Designing a minibinder against a Phaeodactylibacter T9SS type A sorting domain-containing protein

Target sequence: EPGTPPQLALFPNPARDFINFELRGARPAPDGVFRILDAQGRLLQSIPAREAPGTVVVPVQDWAAGAYVVQYLEGGQLRAAEQFLKVE

Starting binder sequence: MESAEEILKKIEREAEEIEIAEKLADLVSRTLRLMEEEAGVPRKEAMKVFRSIAREKGLPVQAMQLWSPEEAKETMREFLAWARKQLEKR

Computed backbone of the complex, before any changes:
């Protein structure tokens, strides 16, 4: 039963070389998608949930320092979002 | 309908995959730091070496969560061999 909304866990935060994230409180739906956006809202990466059954590991070493947002969507609807800070 | 055993085996397989990718990312990050601090190799340059090793094996780093345990071990072994050579140049 959906007693708790899904949450994104991001680590480490701040991130330097990699950002890891996973959905907690629910399993990702087969049509789910993770998105990573920069501070300007530009989509950097889109990862189908079916390709990420557990923790997703994304290299960010060459990304500019700053704030980023990871989103989890189902059927085009935002279900969870969290922010991480990328440092040099 | 999947049996309980089939469901459990899927969960076990997914748990193994999660652990491997997270551990690999941690080990790579620690190696990058070591190269920067002890060998004078910028993190960007050391990361390019890791990417190159993975690329030669057909393993893009954007999909590390999909690598098999053997692929992860072999790639890391080669990266560490390179790292050791950098330390020996000091």
């Amino acid at each position: 039963e959906p007693g708790t909304p899904p949450q994104l866990a991001l680590f480490p935060n701040p991130a330097r070389d990699f950002i890891n994230f996973e959905l907690r409180g629910a399993r990702p739906a087969p049509d789910g998608v993770f998105r990573i956006l920069d501070a300007q809202g530009r989509l950097l990466q889109s990862i189908p949930a079916r390709e990420a059954p557990g923790t997703v590991v994304v290299p960010v070493q060459d990304w500019a320092a700053g704030a980023y947002v990871v989103q989890y969507l189902e059927g085009g609807q935002l279900r969870a979002a969290e922010q991480f800070l990328k440092v040099e | 309908m999947e049996s309980a055993e089939e469901i459990l085996k899927k969960i076990e397989r997914e748990a193994e995959e999660i652990e491997i990718a997270e551990k690999l990312a941690d080990l790579v990050s620690r190696t990058l730091r070591l190269m920067e601090e002890e060998a004078g190799v910028p993190r960007k340059e050391a990361m390019k070496v890791f990417r190159s090793i993975a690329r030669e094996k057909g393993l893009p780093v954007q999909a590390m969560q999909l690598w098999s345990p053997e692929e992860a071990k072999e790639t890391m072994r080669e990266f560490l061999a390179w790292a050791r050579k950098q330390l020996e140049k000091r």

Every structure and every change in binding described here came from prediction, and none was measured.

1. The first variant, E14W/R43Q, changed the binder's helices 1 and 3. The starting design could not be placed reliably on the target, so neither old residue had known partners. The variant's predicted grip on the target loosened. Its placement was just as uncertain, leaving no contacts to explain the result, and the starting design remained the incumbent.

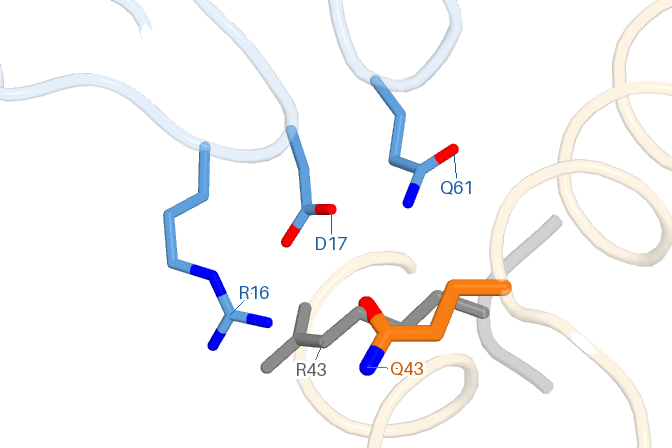
The binder's R43Q is shown with target R16, D17 and Q61, with the old side chain gray, the new one orange and target residues blue. Dashes in these pictures mark polar contacts in a single prediction; the text goes by what most predictions agree on, which may be fewer bonds.

2. R43H/R51N replaced two arginines in binder helix 3, again with no dependable contacts to start from. The variant lost predicted affinity and was set aside. It had no settled position on the target either, so whether the lost positive charge mattered was unclear.

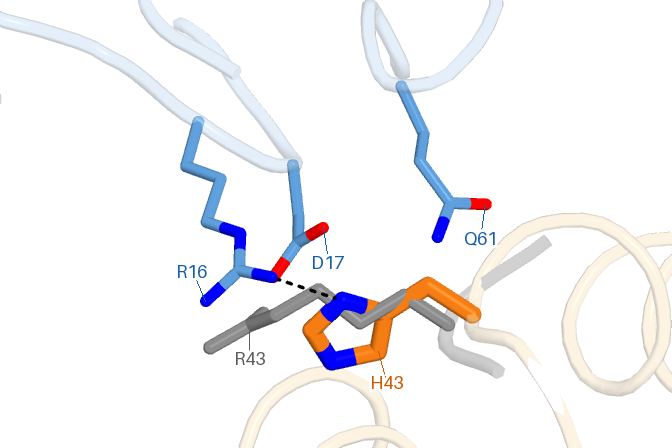
The binder's R43H is shown with target R16, D17 and Q61.

3. E22P changed a glutamate near the start of binder helix 2, whose partners were likewise unknown. With proline in place, the binder was predicted to bind far better, and it became the incumbent. It now took up a defined position, with P22 against target F11, N20, T55 and V57. Proline is well tolerated in the first turn of a helix, and its compact, uncharged ring probably suited this partly hydrophobic strand surface better than a carboxylate that needs water around it.

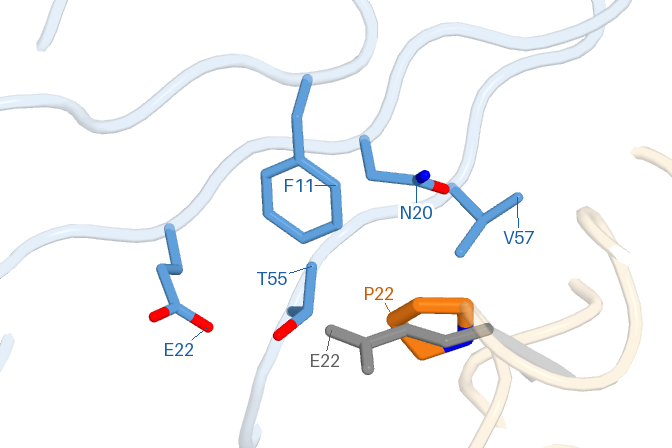
The binder's E22P is shown with target F11, N20, E22, T55 and V57.

4. A25F/Q65M changed binder A25, which rested on target F18 from helix 2, and loop residue Q65, which grazed target E51, T55, V56 and V57. The modelled grip loosened sharply, and the E22P incumbent stayed. The variant could no longer be placed reliably. A phenyl ring may have been too large for the space alanine filled, although the pair of changes left the cause open.

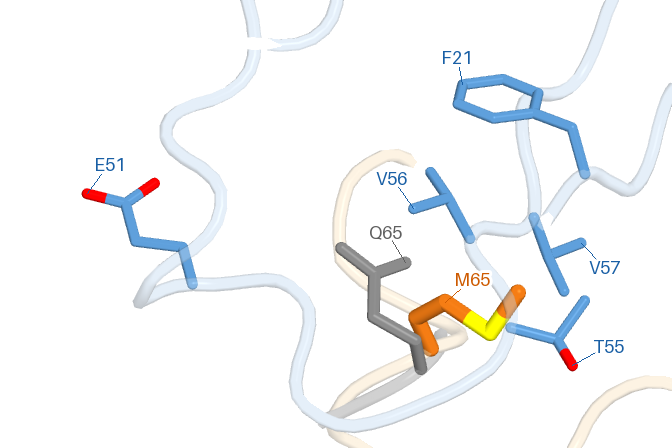
The binder's Q65M is shown with target F21, E51, T55, V56 and V57, with the variant laid onto the earlier design's pose.

5. V28L/Q62R changed binder V28, which lay against target F18, and loop residue Q62, which lay against target P59. The variant lost much of its predicted affinity and was dropped. L28 still met F18, but R62 only brushed target Q45 and V57, and binder V61 lost its contact with P59. Either larger side chain could have pushed the loop off that proline.

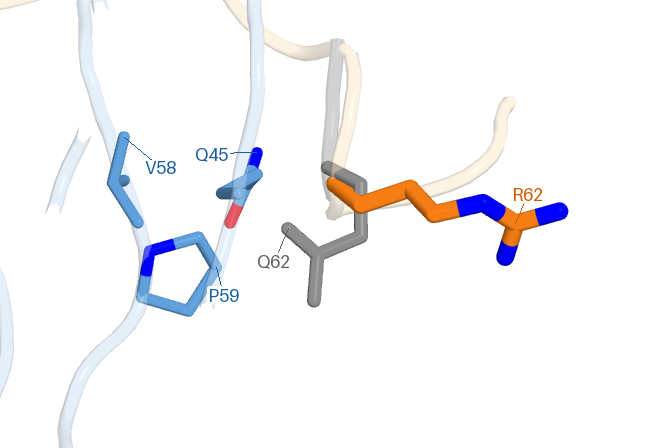
The binder's Q62R is shown with target Q45, V58 and P59.

6. Q65G/Q86E removed the binder side chain that lightly touched target E51, T55, V56 and V57, and changed a helix 4 residue with no lasting target contact. With these changes, the binder was expected to bind worse, so the incumbent held. G65 retained just a glancing contact with T55, and E86 made no steady contact. Lost surface and a more flexible loop were plausible causes, though the added negative charge could have contributed.

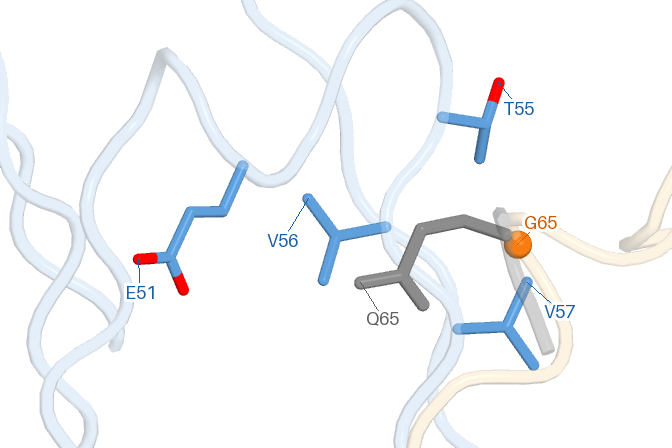
The binder's Q65G is shown with target E51, T55, V56 and V57.

7. R43E/L66F reversed a charge and enlarged a loop residue. Binder R43 formed a salt bridge with target D17, leaned on target R16 despite their like charges, and hydrogen-bonded through its backbone to target Q61. Binder L66 sat on target P53. The predicted grip loosened, and neither change was kept. E43 paired with R16 but lay near D17, binder R33 now bridged to D17 while approaching R16, and F66 covered target E51 and P53. With opposite charges adjacent on the target, the reversal seemed to exchange one attraction and repulsion for another, and its effect could not be separated from that of L66F.

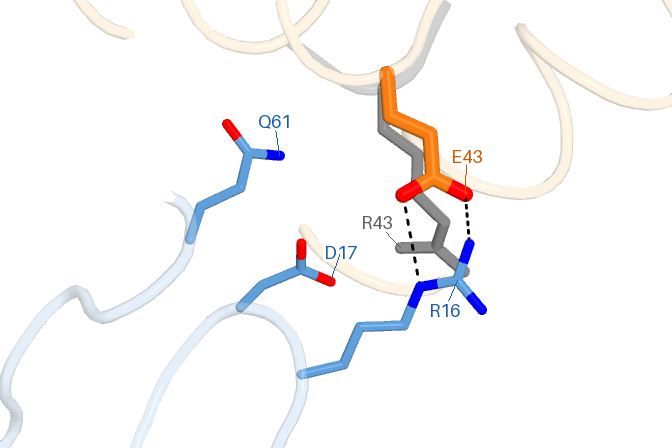
The binder's R43E is shown with target R16, D17 and Q61.

8. A25L, on its own, enlarged the binder alanine that rested on target F18. The variant suffered a large loss of predicted affinity and was discarded. As with A25F/Q65M, no dependable binding position remained. Both results suggested that helix 2 lay too close to the target here to accommodate a bulky side chain, even a hydrophobic one.

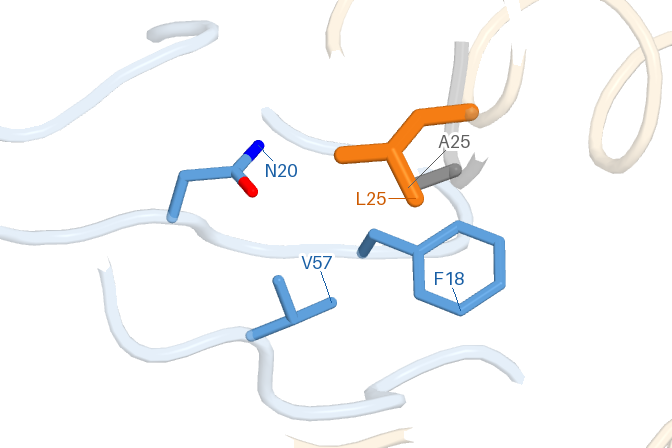
The binder's A25L is shown with target F18, N20 and V57.

9. I20V/M47F changed binder I20, a loop residue without steady target contact, and M47 in helix 3, which touched target F18 and Q61. The binder was predicted to bind better, and both changes joined E22P in the new incumbent. F47 kept the old partners and also reached target P59, while V20 stayed clear. Binder P22 lost its contact with target N20, and R43 lost its backbone hydrogen bond to Q61. An aromatic ring fitting against phenylalanine and proline was the likeliest source of the gain, but M47F was not tested alone.

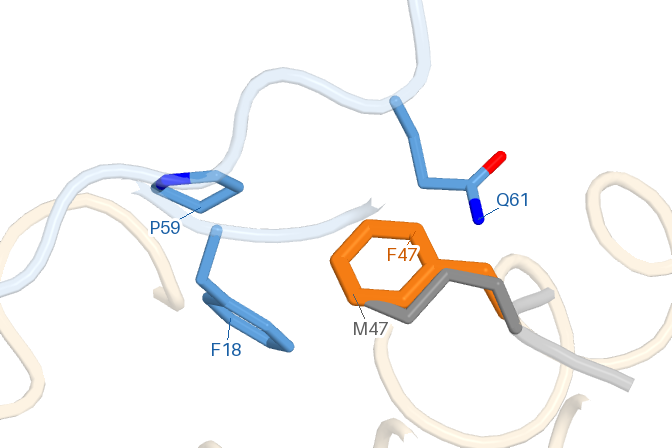
The binder's M47F is shown with target F18, P59 and Q61.

10. P22E/F47Y restored glutamate where binder P22 met target T55 and V57, and added a hydroxyl to the ring that met target F18, P59 and Q61. The computed grip loosened greatly, leaving the incumbent in place. The binder's position became uncertain again, as in every earlier design with glutamate at 22. That reversal could have been enough, so little could be concluded about tyrosine at 47.

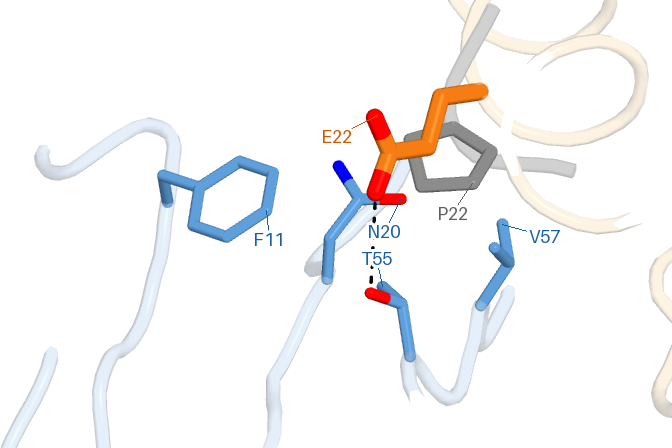
The binder's P22E is shown with target F11, N20, T55 and V57.

11. A21V/Q62V changed binder A21, which sat on target V57, and Q62, which now hydrogen-bonded to target Q45 as well as touching P59. The variant lost a great deal of predicted affinity and was not carried forward. V21 still met V57, but V62 merely skimmed Q45. Valine's side chain cannot hydrogen-bond, and both replacements of Q62 had given up the P59 contact, pointing to a need for glutamine's length and polarity. Crowding by the branched V21 remained another possibility.

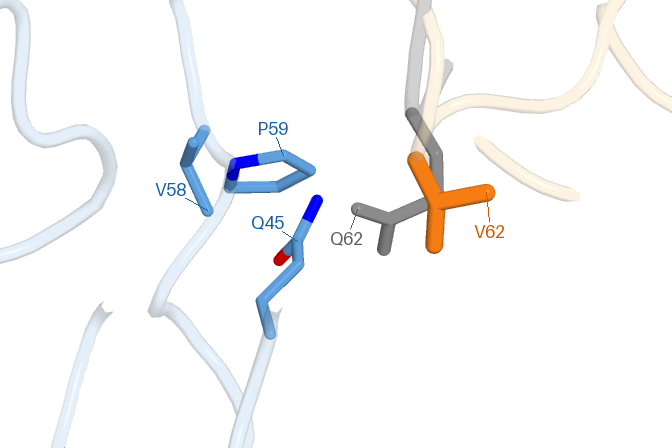
The binder's Q62V is shown with target Q45, V58 and P59.

12. R43K/F47M changed the binder arginine that met target R16 and D17, and restored methionine where F47 met target F18, P59 and Q61. With this pair, the binder was expected to bind worse, and the incumbent stood. K43 kept the D17 salt bridge and regained the backbone bond to Q61, and binder P22 touched target N20 again. However, M47 did not reach P59, and binder Q62 lost both Q45 and P59. This supported a role for phenylalanine in organizing the contacts around P59, without excluding a cost from lysine.

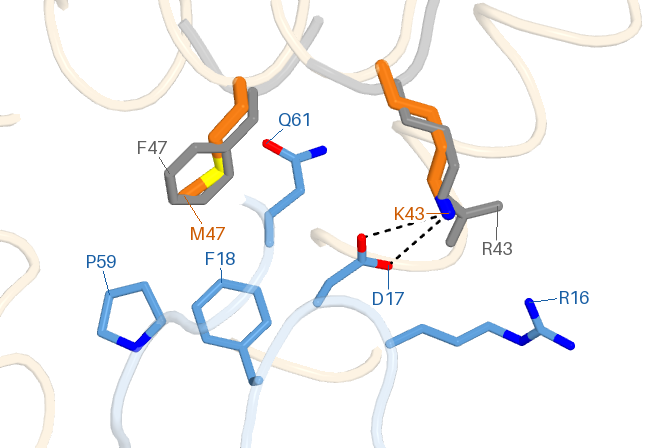
The binder's R43K and F47M are shown with target R16, D17, F18, P59 and Q61.

13. K9E/A63K changed binder K9 in helix 1 and A63 in the loop after helix 3, neither of which had a steady target contact. The modelled grip tightened, and both changes passed into the new incumbent. K63 formed a salt bridge with target E51, while E9 remained out of contact. A long, positive side chain reaching a previously unpaired acid was the natural explanation, although no variant separated the two changes.

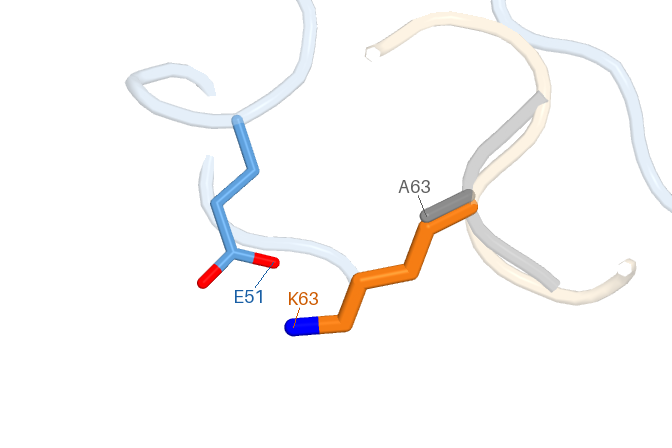
The binder's A63K is shown with target E51.

14. I11L/M76A changed hydrophobic residues in binder helices 1 and 4, neither in regular contact with the target. The variant roughly kept its predicted affinity and did not displace the incumbent. The new residues also stayed off the interface, which probably explained the lack of effect.

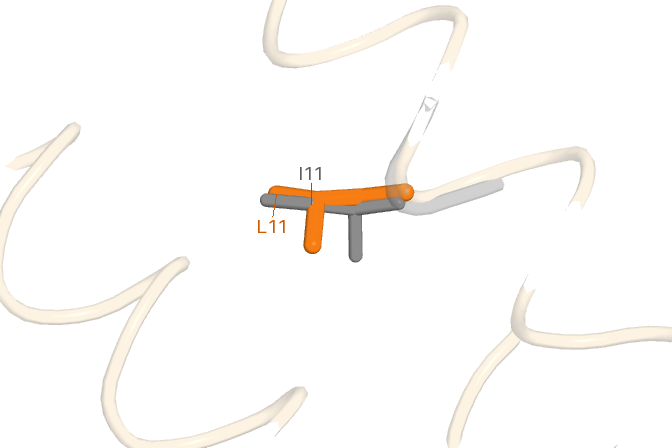
The binder's I11L is shown, with no target residue close enough to draw.

15. M76A alone shortened the same helix 4 methionine, which lay outside the interface. The binder was expected to bind about as well as before, and the change was not retained. A76 gained no partner. Together with the preceding variant, this suggested that I11L and M76A were each close to neutral, rather than cancelling one another.

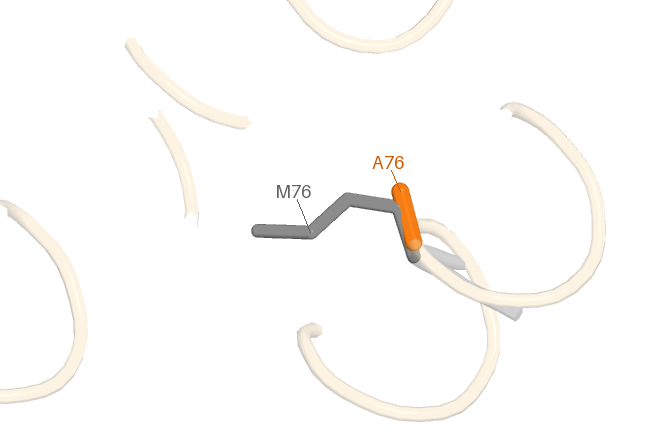
The binder's M76A is shown, with no target residue close enough to draw.

16. E2L replaced an acid at the binder's N-terminus that had no lasting partner on the target. The predicted grip neither tightened nor loosened appreciably, and the incumbent stayed. L2 found no partner either, so its hydrophobic surface apparently had nothing on the target to cover.

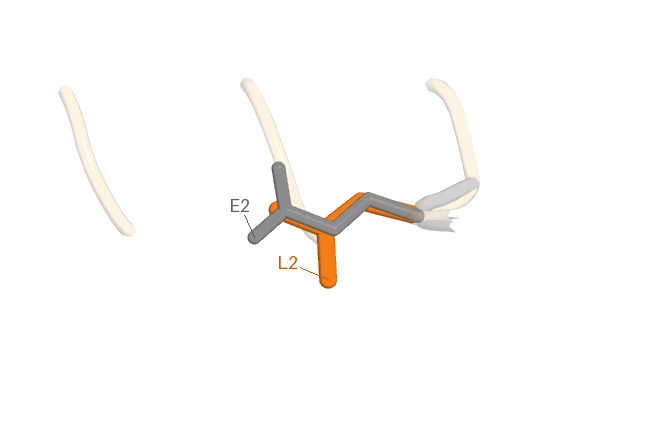
The binder's E2L is shown, with no target residue close enough to draw.

17. K85E reversed a charge in binder helix 4, at a position with no steady target contact. The variant kept about the same predicted affinity and was not adopted. E85 also stood apart from the target, suggesting that charge this far from the interface mattered little.

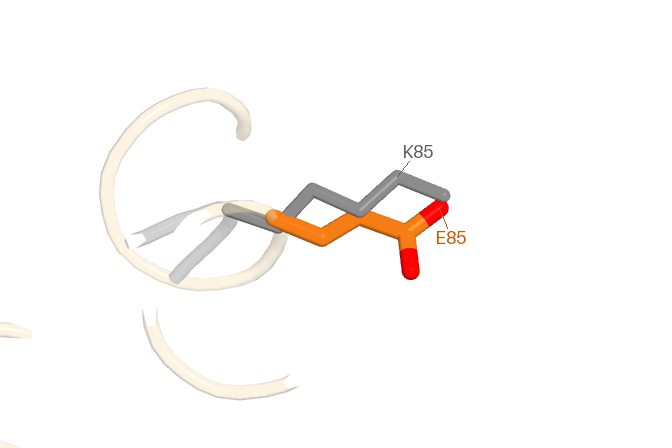
The binder's K85E is shown, with no target residue close enough to draw.

18. A21P changed the binder alanine that rested on target V57 at the start of helix 2. With proline there, the binder was predicted to bind about the same, so the incumbent kept alanine. P21 only grazed target T55 and V57, and binder P22 lost its V57 contact. The helix start presumably tolerated another proline, but the contacts did not explain why the lighter packing carried no clear cost.

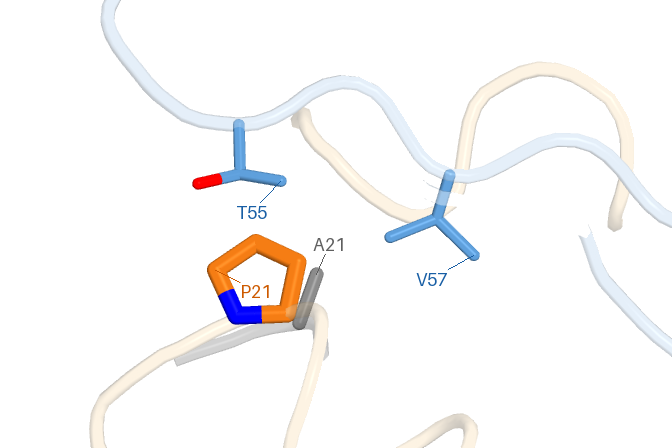
The binder's A21P is shown with target T55 and V57.

19. L66F, this time alone, enlarged the binder leucine that now lay on target E51 and P53. The computed grip loosened, and leucine was retained. F66 touched the same partners, but binder S29 no longer rested on target D17, and F47 lost target P59. The larger ring may have shifted the whole binder at the expense of distant contacts. It might therefore also have contributed to the predicted loss with R43E/L66F.

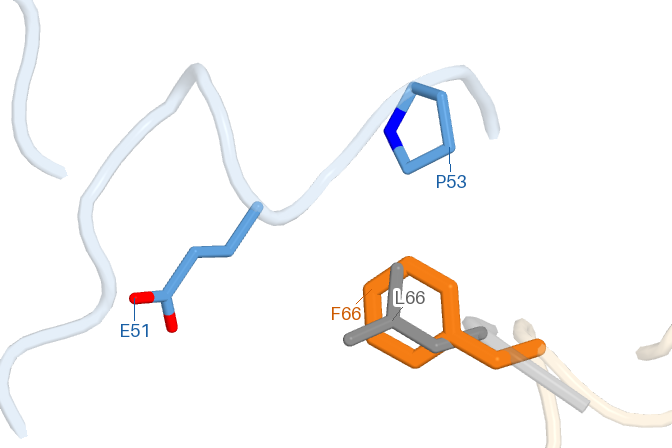
The binder's L66F is shown with target E51 and P53.

The best design overall was the incumbent from variant 13, carrying K9E/I20V/E22P/M47F/A63K. It was predicted to bind far better than the starting design, with a confidently modelled interface.

Final binder sequence: MESAEEILEKIEREAEEIEVAPKLADLVSRTLRLMEEEAGVPRKEAFKVFRSIAREKGLPVQKMQLWSPEEAKETMREFLAWARKQLEKR

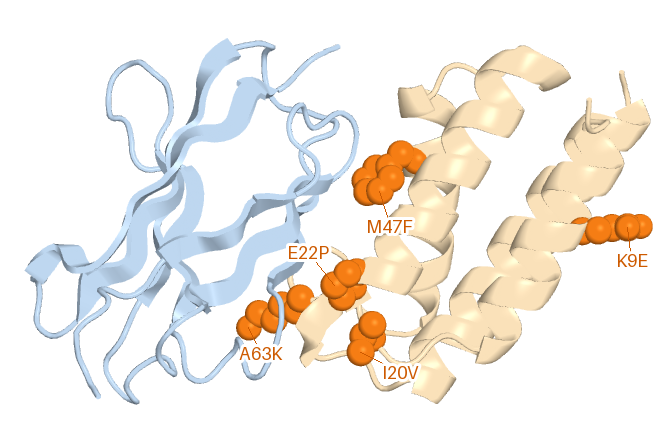
The final complex is shown with the target pale blue, the binder pale orange and the side chains that differ from the start as orange spheres.

The predictions favored a close hydrophobic fit over target F18, V57 and P59. On binder helix 2, that meant proline at 22 against T55 and V57, a compact residue at 21, and alanine at 25 beside V28 on F18. Phenylalanine at binder 47 spanned F18, P59 and Q61, while binder V61 covered P59 and M64 covered F18 and V57.

Around this core, the favored design offered matching polar groups. Binder S29 and R43 met target D17, with L32 packed alongside, and binder R51 and K63 paired with target D62 and E51, respectively. Glutamines at binder 62 and 65 hydrogen-bonded to target Q45 and the backbone of E51, and leucine at 66 lay on E51 and P53. Several of these assignments rested on modelled contacts or paired changes rather than isolated tests.

The clearest things to avoid, by these predictions, were glutamate at binder 22, bulk at 25 and phenylalanine at 66. Replacing R43, Q62 or Q65 also went with weaker predicted binding, though always alongside another change, and changes made only away from the interface offered no clear gain.